Student: The target is a nuclear transport factor 2 family protein from Actinomycetes.

Target sequence: MSTPTANKQLVIDFCDALFVPGGAEAAVGKYLSPNYIQHNPYAADGPDALAAFVNSALARNPQTRYELQRSAAEGDLVFVHWRMTTGPADRGTAVTEIFRIDGDRIVEHWDVMQAMPEQTVSEHPLF

Starting antibody Fv: VH: QVQLVQSGAEVKKPGESVKVSCKASGYTFTRYVMHWVRQAPGQGLEWMGWISKKFSETQYNEKFKGRVTITADKSTSTAYMELSSLRSEDTAVYYCARDGRKDDYWGQGTTVTVSS VL: DIQMTQSPSSLSASVGDRVTITCKASQNIYKLLAWYQQKPGKAPKLLISSANTLASGVPSRFSGSGSGTDFTLTISSLQPEDFATYFCQQGYDDSLTFGQGTKVEIK

Here is the predicted structure of the unmutated complex.
Amino acid sequence: MSTPTANKQLVIDFCDALFVPGGAEAAVGKYLSPNYIQHNPYAADGPDALAAFVNSALARNPQTRYELQRSAAEGDLVFVHWRMTTGPADRGTAVTEIFRIDGDRIVEHWDVMQAMPEQTVSEHPLF
Amino acid sequence: QVQLVQSGAEVKKPGESVKVSCKASGYTFTRYVMHWVRQAPGQGLEWMGWISKKFSETQYNEKFKGRVTITADKSTSTAYMELSSLRSEDTAVYYCARDGRKDDYWGQGTTVTVSS
Amino acid sequence: DIQMTQSPSSLSASVGDRVTITCKASQNIYKLLAWYQQKPGKAPKLLISSANTLASGVPSRFSGSGSGTDFTLTISSLQPEDFATYFCQQGYDDSLTFGQGTKVEIK
């Protein structure tokens, strides 16, 4: 009995596995459809392209961490809001990811990112 | 080999409570939502609620709100369903079921008989 | 709650017959519908997820179709082991609902 909350658990388990250094290939093999569709303008379709993208990003910034802020799910969509930092001095980047689930696989992904600017009107953090 | 083993049959009187257990094995208990579904004699399937162990959340069918409590013990990989203020119409087989996304896994069922 | 209505409530058929069961949702559930088979004294068994995806080990004589509000389970050539009750179930939201069931009986 698949549910939006079950899909949310699957996606968060995937993200946790994906961002472990050295874990990307196993994570995409376990969780992604071979026909995975990518809407991020800097990455190609398919599990291998995502693993390469993540490995390259972690090689550039080995201290990269993702901290879950918020999540929601409806129908076959999962929304995840992350705080991403690349080191202790990084003020953070907001990352919102949208995943579509089919059965036991992630089949489609969109995201947007916003880095914390130097100057802000708002007194509140991005998070 | 995923396995869900439920506690044995129960005979209850109206106004009492029943607590059915579901012992899980063969998978990481916290990674999957656990559902409870009942079936009265000659009737269809009726969803009672679910528990997400990862998020420590539950949701219940409004029909049972206030009478059903679903819990889990992570250390024993066991889910529980407690139904209070029993009525004769609560006579049913009670199932636990793990979400399998494209496959489902069901317990063997627990017969609860409520008779005066 | 999303209501799921099955038709027919029961049917009689012979081995080799083509059997069609329908399920209607009270709102758009896209393709987020499952079909279950249940034999007397046993737990339900998943046949089809996501409207048209066969579960592991399910024979190819079973097929599902539909999207939105109208869904169909088809058994192309009924076998002796297919006499059972069939349920649809929506997974669009976290408050699951089942159809009332369709009993397939031997003629």
């Amino acid at each position: 009995m698949s549910t939006p909350t079950a899909n949310k658990q699957l996606v968060i388990d995937f993200c946790d596995a994906l961002f472990v250094p050295g874990g990307a290939e196993a994570a995409v093999g376990k969780y992604l459809s071979p026909n995975y569709i990518q809407h991020n303008p800097y990455a190609a379709d398919g599990p291998d392209a995502l693993a390469a993208f993540v490995n390259s990003a972690l090689a550039r910034n080995p201290q990269t961490r993702y901290e879950l802020q918020r999540s929601a799910a409806e129908g076959d969509l999962v929304f995840v809001h992350w705080r991403m930092t690349t080191g202790p001095a990084d003020r953070g980047t907001a990352v919102t990811e949208i995943f579509r689930i089919d059965g036991d696989r992630i089949v489609e992904h969109w995201d947007v990112m916003q880095a914390m600017p130097e100057q802000t009107v708002s007194e509140h953090p991005l998070f | 080999q995923v396995q869900l083993v439920q506690s044995g049959a129960e005979v209850k009187k109206p106004g009492e409570s029943v607590k059915v257990s579901c012992k899980a094995s063969g998978y990481t208990f916290t990674r999957y939502v656990m559902h409870w579904v009942r079936q009265a004699p000659g009737q269809g399937l009726e969803w009672m609620g679910w528990i997400s162990k990862k998020f420590s959340e539950t949701q219940y069918n409004e029909k049972f709100k206030g009478r059903v409590t679903i819990t889990a013990d992570k250390s024993t990989s066991t889910a529980y369903m407690e139904l209070s203020s029993l009525r004769s119409e609560d006579t049913a087989v009670y199932y636990c079921a793990r979400d399998g996304r494209k496959d489902d896994y069901w317990g063997q069922g627990t017969t609860v008989t409520v008779s005066s | 709650d999303i209501q799921m209505t099955q038709s027919p409530s029961s049917l009689s058929a012979s081995v080799g017959d083509r059997v069609t069961i329908t399920c209607k949702a009270s709102q758009n559930i896209y393709k987020l519908l499952a079909w279950y088979q249940q034999k007397p004294g046993k737990a339900p068994k998943l046949l089809i997820s996501s409207a048209n995806t066969l579960a592991s080990g399910v024979p190819s004589r079973f097929s599902g179709s539909g999207s939105g509000t109208d869904f169909t389970l088809t058994i192309s050539s009924l076998q002796p082991e297919d006499f059972a009750t069939y349920f649809c179930q929506q997974g669009y939201d976290d408050s699951l609902t089942f159809g009332q069931g369709t009993k397939v009986e031997i003629k």

Tutor: All structures and binding changes here are computed predictions, and none is confirmed by measurement.

Student: Numbering each chain sequentially, does VH K54G improve complementarity with the target?

Tutor: No, predicted binding worsens sharply. In CDR-H2, VH Lys54 lies against target Gln9 and Ile12 and forms a salt bridge with target Asp13. Glycine offers neither the charge nor the long side chain, which may be why the mutant has no reliable binding pose.

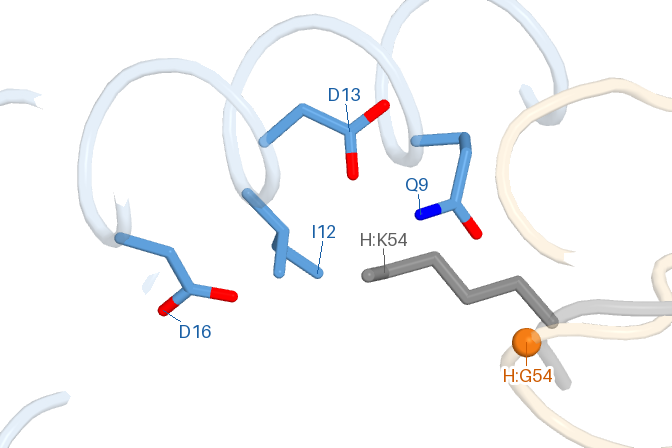
VH K54G near target Gln9, Ile12 and Asp13, with the old side chain gray, the new residue orange and the target blue. Here and below, any dashes link polar atoms that lie close in one sampled model; the text counts only contacts that most of the models share.

Student: Does VH V33F strengthen binding?

Tutor: No, modelled binding gets much weaker. VH Val33 in CDR-H1 rests against target Ala6, whereas phenylalanine meets target Thr5 and Lys8. New contacts appear nearby, but hydrogen bonds from VH His35 to target Met1 and from VH Ser52 to target Gln9 disappear. The ring seems too bulky for the original fit.

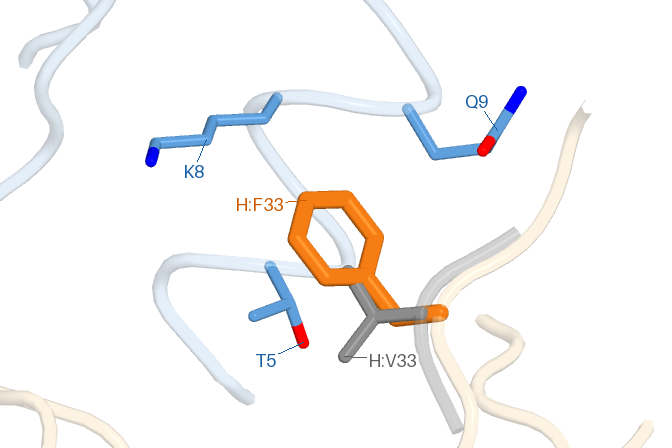
VH V33F with target Thr5, Lys8 and Gln9, the old binder laid onto the new pose.

Student: Is binding lost with VL Q89F?

Tutor: Yes, it is predicted to decline steeply. VL Gln89 in CDR-L3 only grazes target Met1 and Ser2, and the mutant cannot be placed with confidence. Such faint contacts explain little, though a rigid ring might crowd the target's N-terminus.

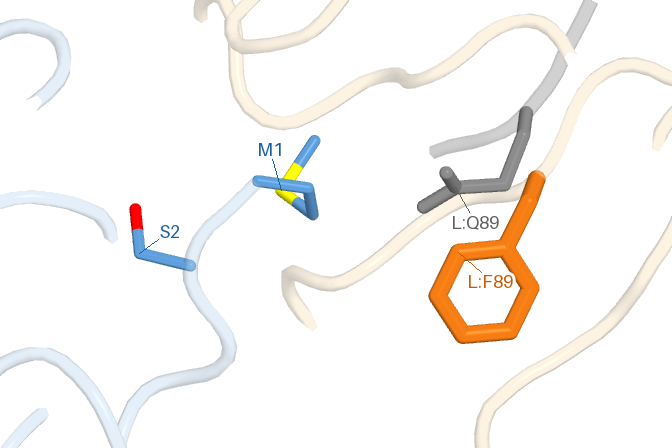
VL Q89F beside target Met1 and Ser2.

Student: Do VH S52P and VH G100E together improve the fit?

Tutor: No, computed binding is far worse, with no dependable pose. VH Ser52 in CDR-H2 hydrogen-bonds to target Gln9, and VH Gly100 in CDR-H3 brushes target Met1. Proline removes the hydroxyl, while glutamate adds bulk and charge. Either replacement could be responsible.

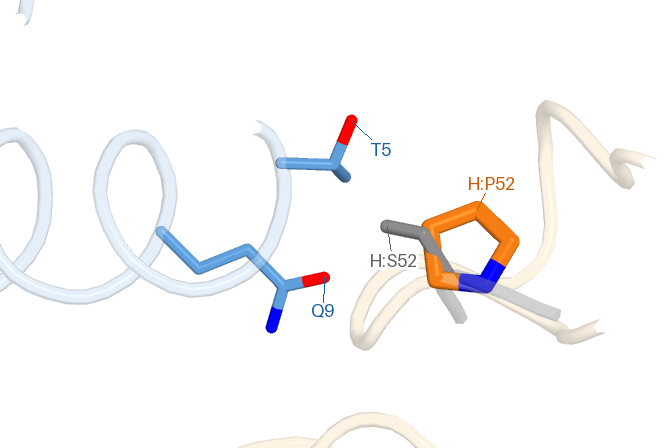
VH S52P with target Thr5 and Gln9, the mutant laid onto the earlier design's pose.

Student: Does VH D104N make binding stronger?

Tutor: No, it is expected to get much weaker. VH Asp104 in CDR-H3 hydrogen-bonds to the backbone of target Met1, and no convincing pose emerges with asparagine. The two are similar in size, so the negative charge probably matters, perhaps by attracting the target's terminal amino group.

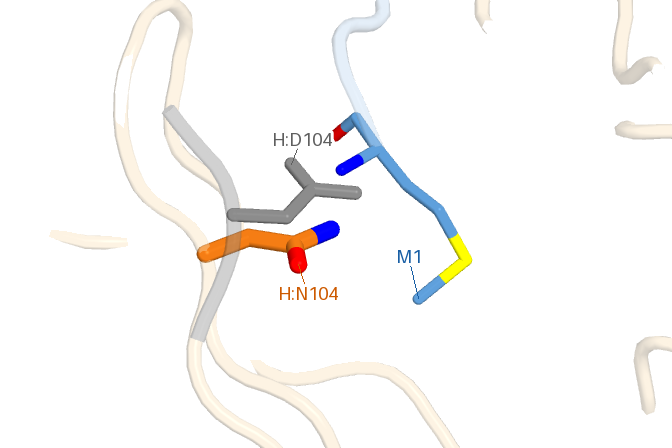
VH D104N beside target Met1.

Student: Does VH R101P cost any binding?

Tutor: Yes, predicted binding declines. VH Arg101 in CDR-H3 hydrogen-bonds to the backbone of target Ala6 and touches target Leu10, Gly103 and Asp104. Proline keeps only the last contact. VH Glu57 gains a salt bridge to target Lys8, but two interactions with target Met1 go, as does VH Lys54's contact with target Gln9. Proline's rigidity may hold the loop in an awkward shape.

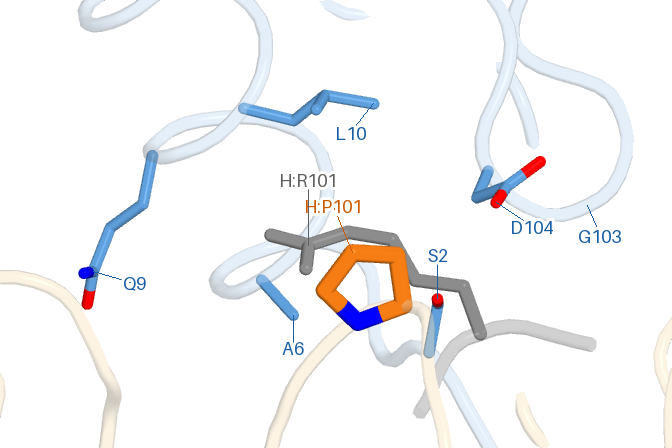
VH R101P among target Ala6, Leu10, Gly103 and Asp104.

Student: Does pairing VH R31N with VH K102Y improve complementarity?

Tutor: No, modelled binding worsens greatly. In CDR-H1, VH Asn31 keeps arginine's backbone hydrogen bond to target Gln9 and removes a positive charge near target Lys30, but loses contact with target Asp13. In CDR-H3, VH Tyr102 still touches target Asp104 but cannot make lysine's salt bridge. VH Asp104 also loses its bond to target Met1. Poorer pairing with the target's acidic residues is a plausible cause, though neither replacement can be singled out.

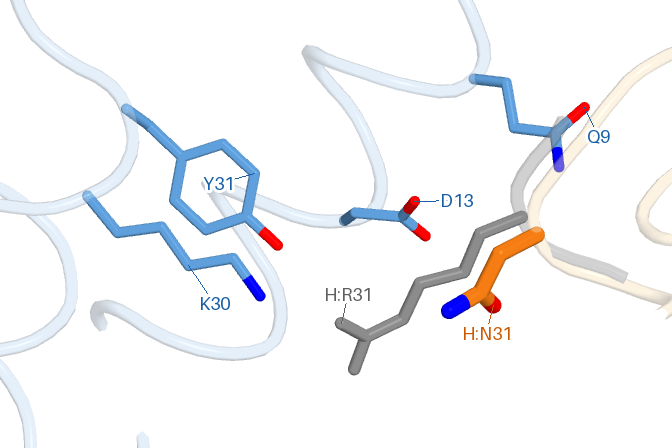
VH R31N near target Gln9, Asp13 and Lys30.

Student: Does VH R101G strengthen binding?

Tutor: Yes, it strengthens predicted binding, and this mutant replaces the starting design as the incumbent. Glycine gives up arginine's contacts, merely skimming target Met1, Gly103 and Asp104, and some contacts elsewhere with target Met1 and Thr3 fade. However, VH Asp99 gains hydrogen bonds to the backbone of target Ser2 and to both backbone and side chain of target Thr3. Proline also removes the arginine yet fares worse, so the benefit probably comes from flexibility that lets the loop settle.

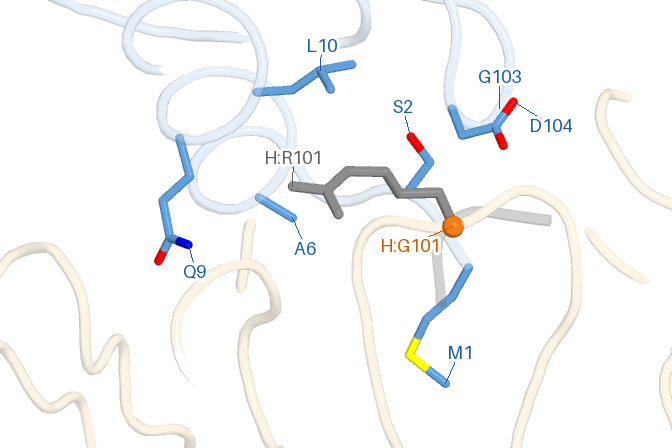
VH R101G with target Met1, Ser2, Ala6, Gly103 and Asp104.

Student: Is binding lost with VL Y92F?

Tutor: No, it is predicted to stay about the same, and the incumbent keeps tyrosine. This CDR-L3 replacement drops a hydrogen bond to target Glu74, but the ring still lies against target Glu74 and Gly75, and the backbone bond to the latter survives. The hydroxyl appears dispensable.

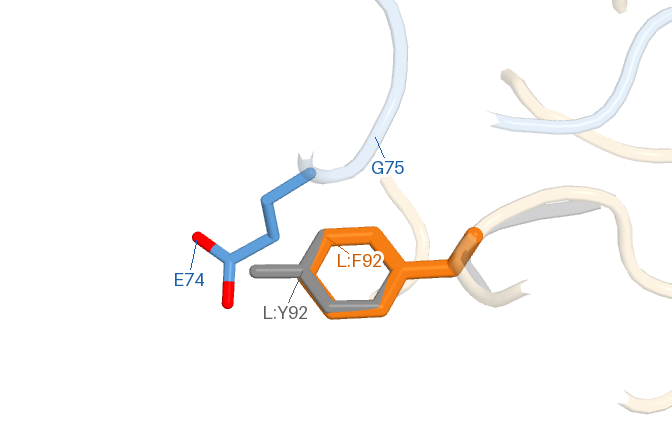
VL Y92F beside target Glu74 and Gly75.

Student: Does VH F55W give a better fit at the interface?

Tutor: No, computed binding worsens. VH Phe55 in CDR-H2 nestles against target Thr5, Lys8, Gln9 and Ile12, while tryptophan retains only the isoleucine contact. The larger ring apparently cannot sit as snugly on this surface.

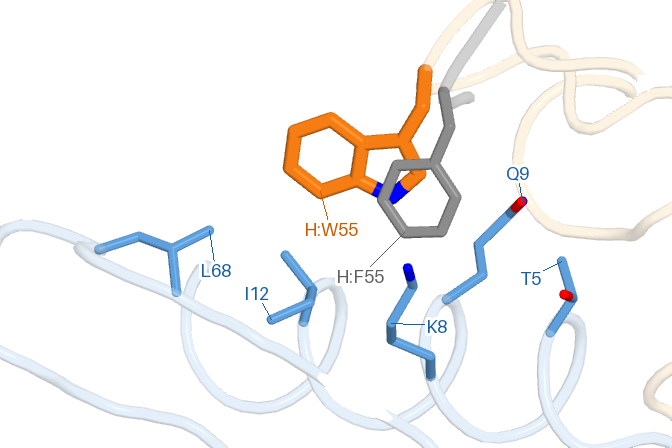
VH F55W near target Thr5, Lys8, Gln9 and Ile12.

Student: Do VH R31L and VL L32K together strengthen binding?

Tutor: No, predicted binding gets far weaker, and the pose becomes uncertain. VH Arg31 bonds through its backbone to target Gln9, and VL Leu32 in CDR-L1 covers target Gly75 and Asp76. Lysine might seem suited to that aspartate, but burying a charge can be costly. This pair alone cannot separate the two effects.

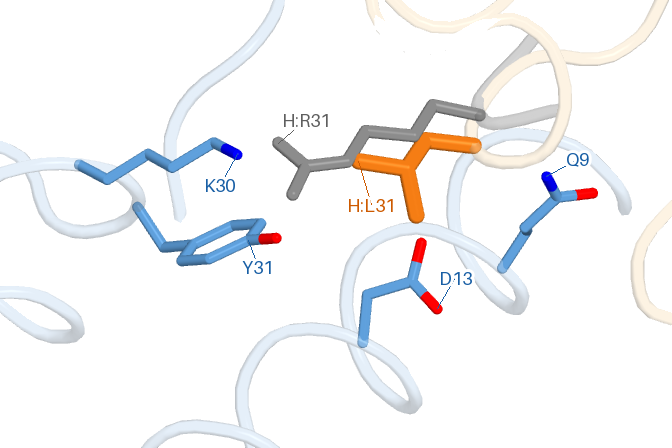
VH R31L near target Gln9, Asp13, Lys30 and Tyr31.

Student: Does binding suffer with VH K54N?

Tutor: Yes, modelled binding falls sharply, leaving no trustworthy pose. VH Lys54 runs along target Gln9, Ile12 and Asp13, forming a salt bridge with the last. Asparagine, like glycine, is shorter and neutral, suggesting that this design relies on lysine's reach or charge.

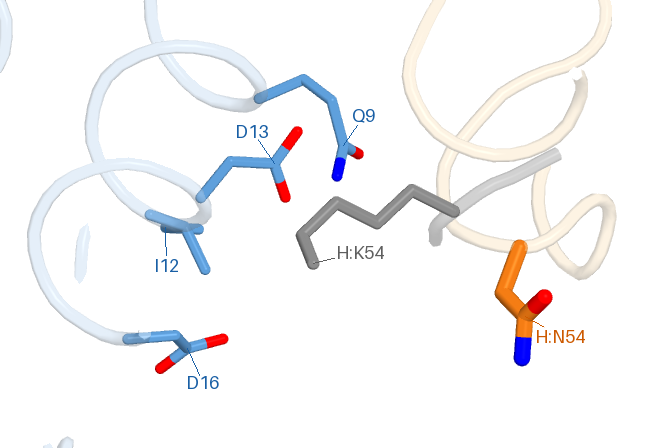
VH K54N near target Gln9, Ile12 and Asp13.

Student: Does combining VH W50T and VL G91N improve complementarity?

Tutor: Yes, predicted binding improves, and both join VH R101G in the incumbent. In CDR-H2, VH Trp50 touches target Thr5, whereas threonine makes no lasting contact. In CDR-L3, VL Gly91 hardly reaches the target, but asparagine presses against target Met1 and Ser2 and hydrogen-bonds to the latter's backbone.

New hydrogen bonds also link VL Tyr36 to target Met1, VH Gln59 to target Thr5, and the VH Lys53 backbone to target Gln9. Meanwhile VH Ser52 loses its bond to target Gln9, and VH Lys54 its packing with target Gln9 and Ile12. A better hold on the N-terminus may explain the gain, but the credit belongs to the pair.

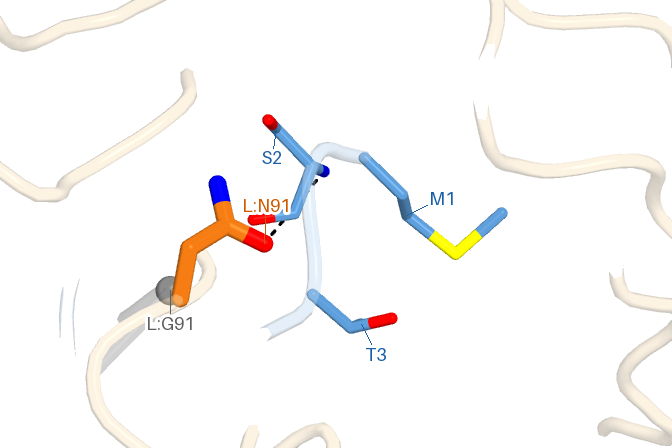
VL G91N beside target Met1, Ser2 and Thr3.

Student: Does VH R31L on its own strengthen binding?

Tutor: No, binding is expected to weaken. Leucine removes the like charge near target Lys30, but loses the backbone bond to target Gln9 and scarcely touches the target. A hydrophobic side chain may suit this polar patch poorly. The larger drop alongside VL L32K hints that the lysine also hurts, although the incumbents differ.

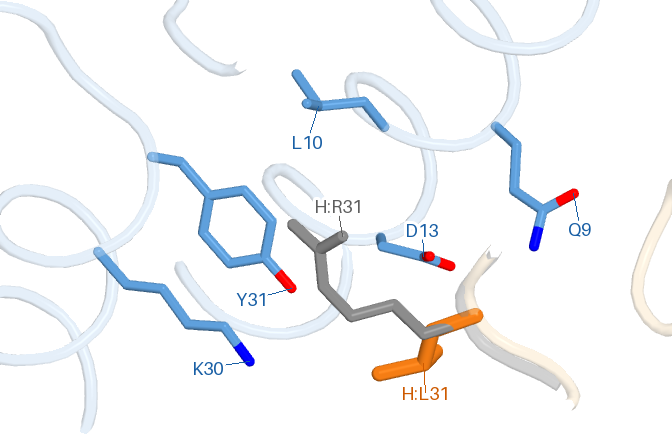
VH R31L with target Gln9, Leu10, Asp13 and Lys30.

Student: Is binding lost with VH T30I?

Tutor: No, computed binding is roughly preserved, and the incumbent stays. This CDR-H1 position bonds to target Gln9 through its backbone, which isoleucine does too. VH Ser52 and VH Lys54 regain their contacts with target Gln9 while VH Lys53 loses its own, apparently an even trade.

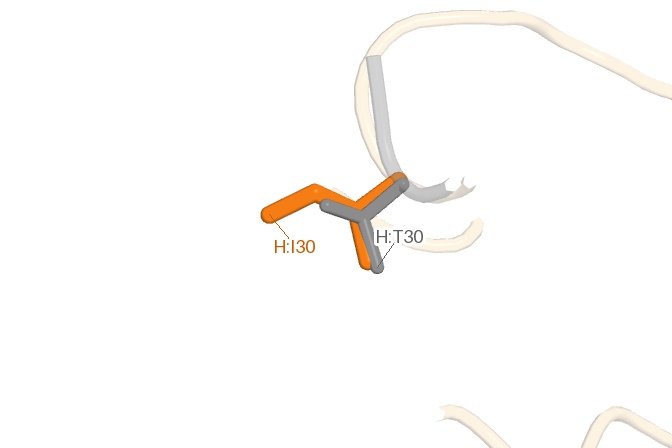
VH T30I, with no target residue close enough to be drawn.

Student: Which design comes out best overall?

Tutor: The one carrying VH W50T, VH R101G and VL G91N. It is predicted to bind better than the start, with moderate confidence in its modelled interface.

Its sequence: VH: QVQLVQSGAEVKKPGESVKVSCKASGYTFTRYVMHWVRQAPGQGLEWMGTISKKFSETQYNEKFKGRVTITADKSTSTAYMELSSLRSEDTAVYYCARDGGKDDYWGQGTTVTVSS VL: DIQMTQSPSSLSASVGDRVTITCKASQNIYKLLAWYQQKPGKAPKLLISSANTLASGVPSRFSGSGSGTDFTLTISSLQPEDFATYFCQQNYDDSLTFGQGTKVEIK

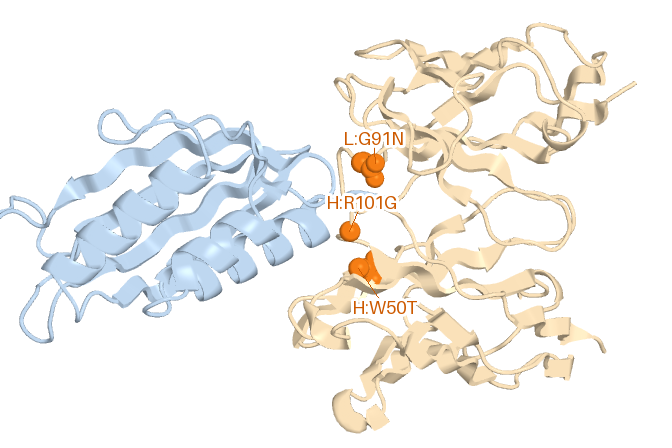
The final complex, with the target pale blue, the binder pale orange and side chains that differ from the start as orange spheres.

Student: What does this target want from a binder?

Tutor: The predictions favor enclosing its N-terminus. VH His35, VH Trp106 and VL Leu96 supply ring and aliphatic surfaces around target Met1, while polar VH Asp99, VH Asp104, VL Tyr36 and VL Asn91 hydrogen-bond to the target's first three residues. Flexible VH Gly101 seems to help.

Along the adjoining helix, they favor small VH Val33, polar VH Gln59 and VL Asp94 at target Thr5, and backbone bonds to target Gln9. Around target Gly75, they favor hydrophobic VL Leu32 and a ring at VL 92, with or without its hydroxyl. They also favor keeping VH Arg31, Lys54 and Phe55, although the last two show no steady contact in the final model.

They argue against bulkier aromatics at VH 33, VH 55 and VL 89, proline at VH 101, leucine at VH 31, and removing the charge at VH 54 or VH 104.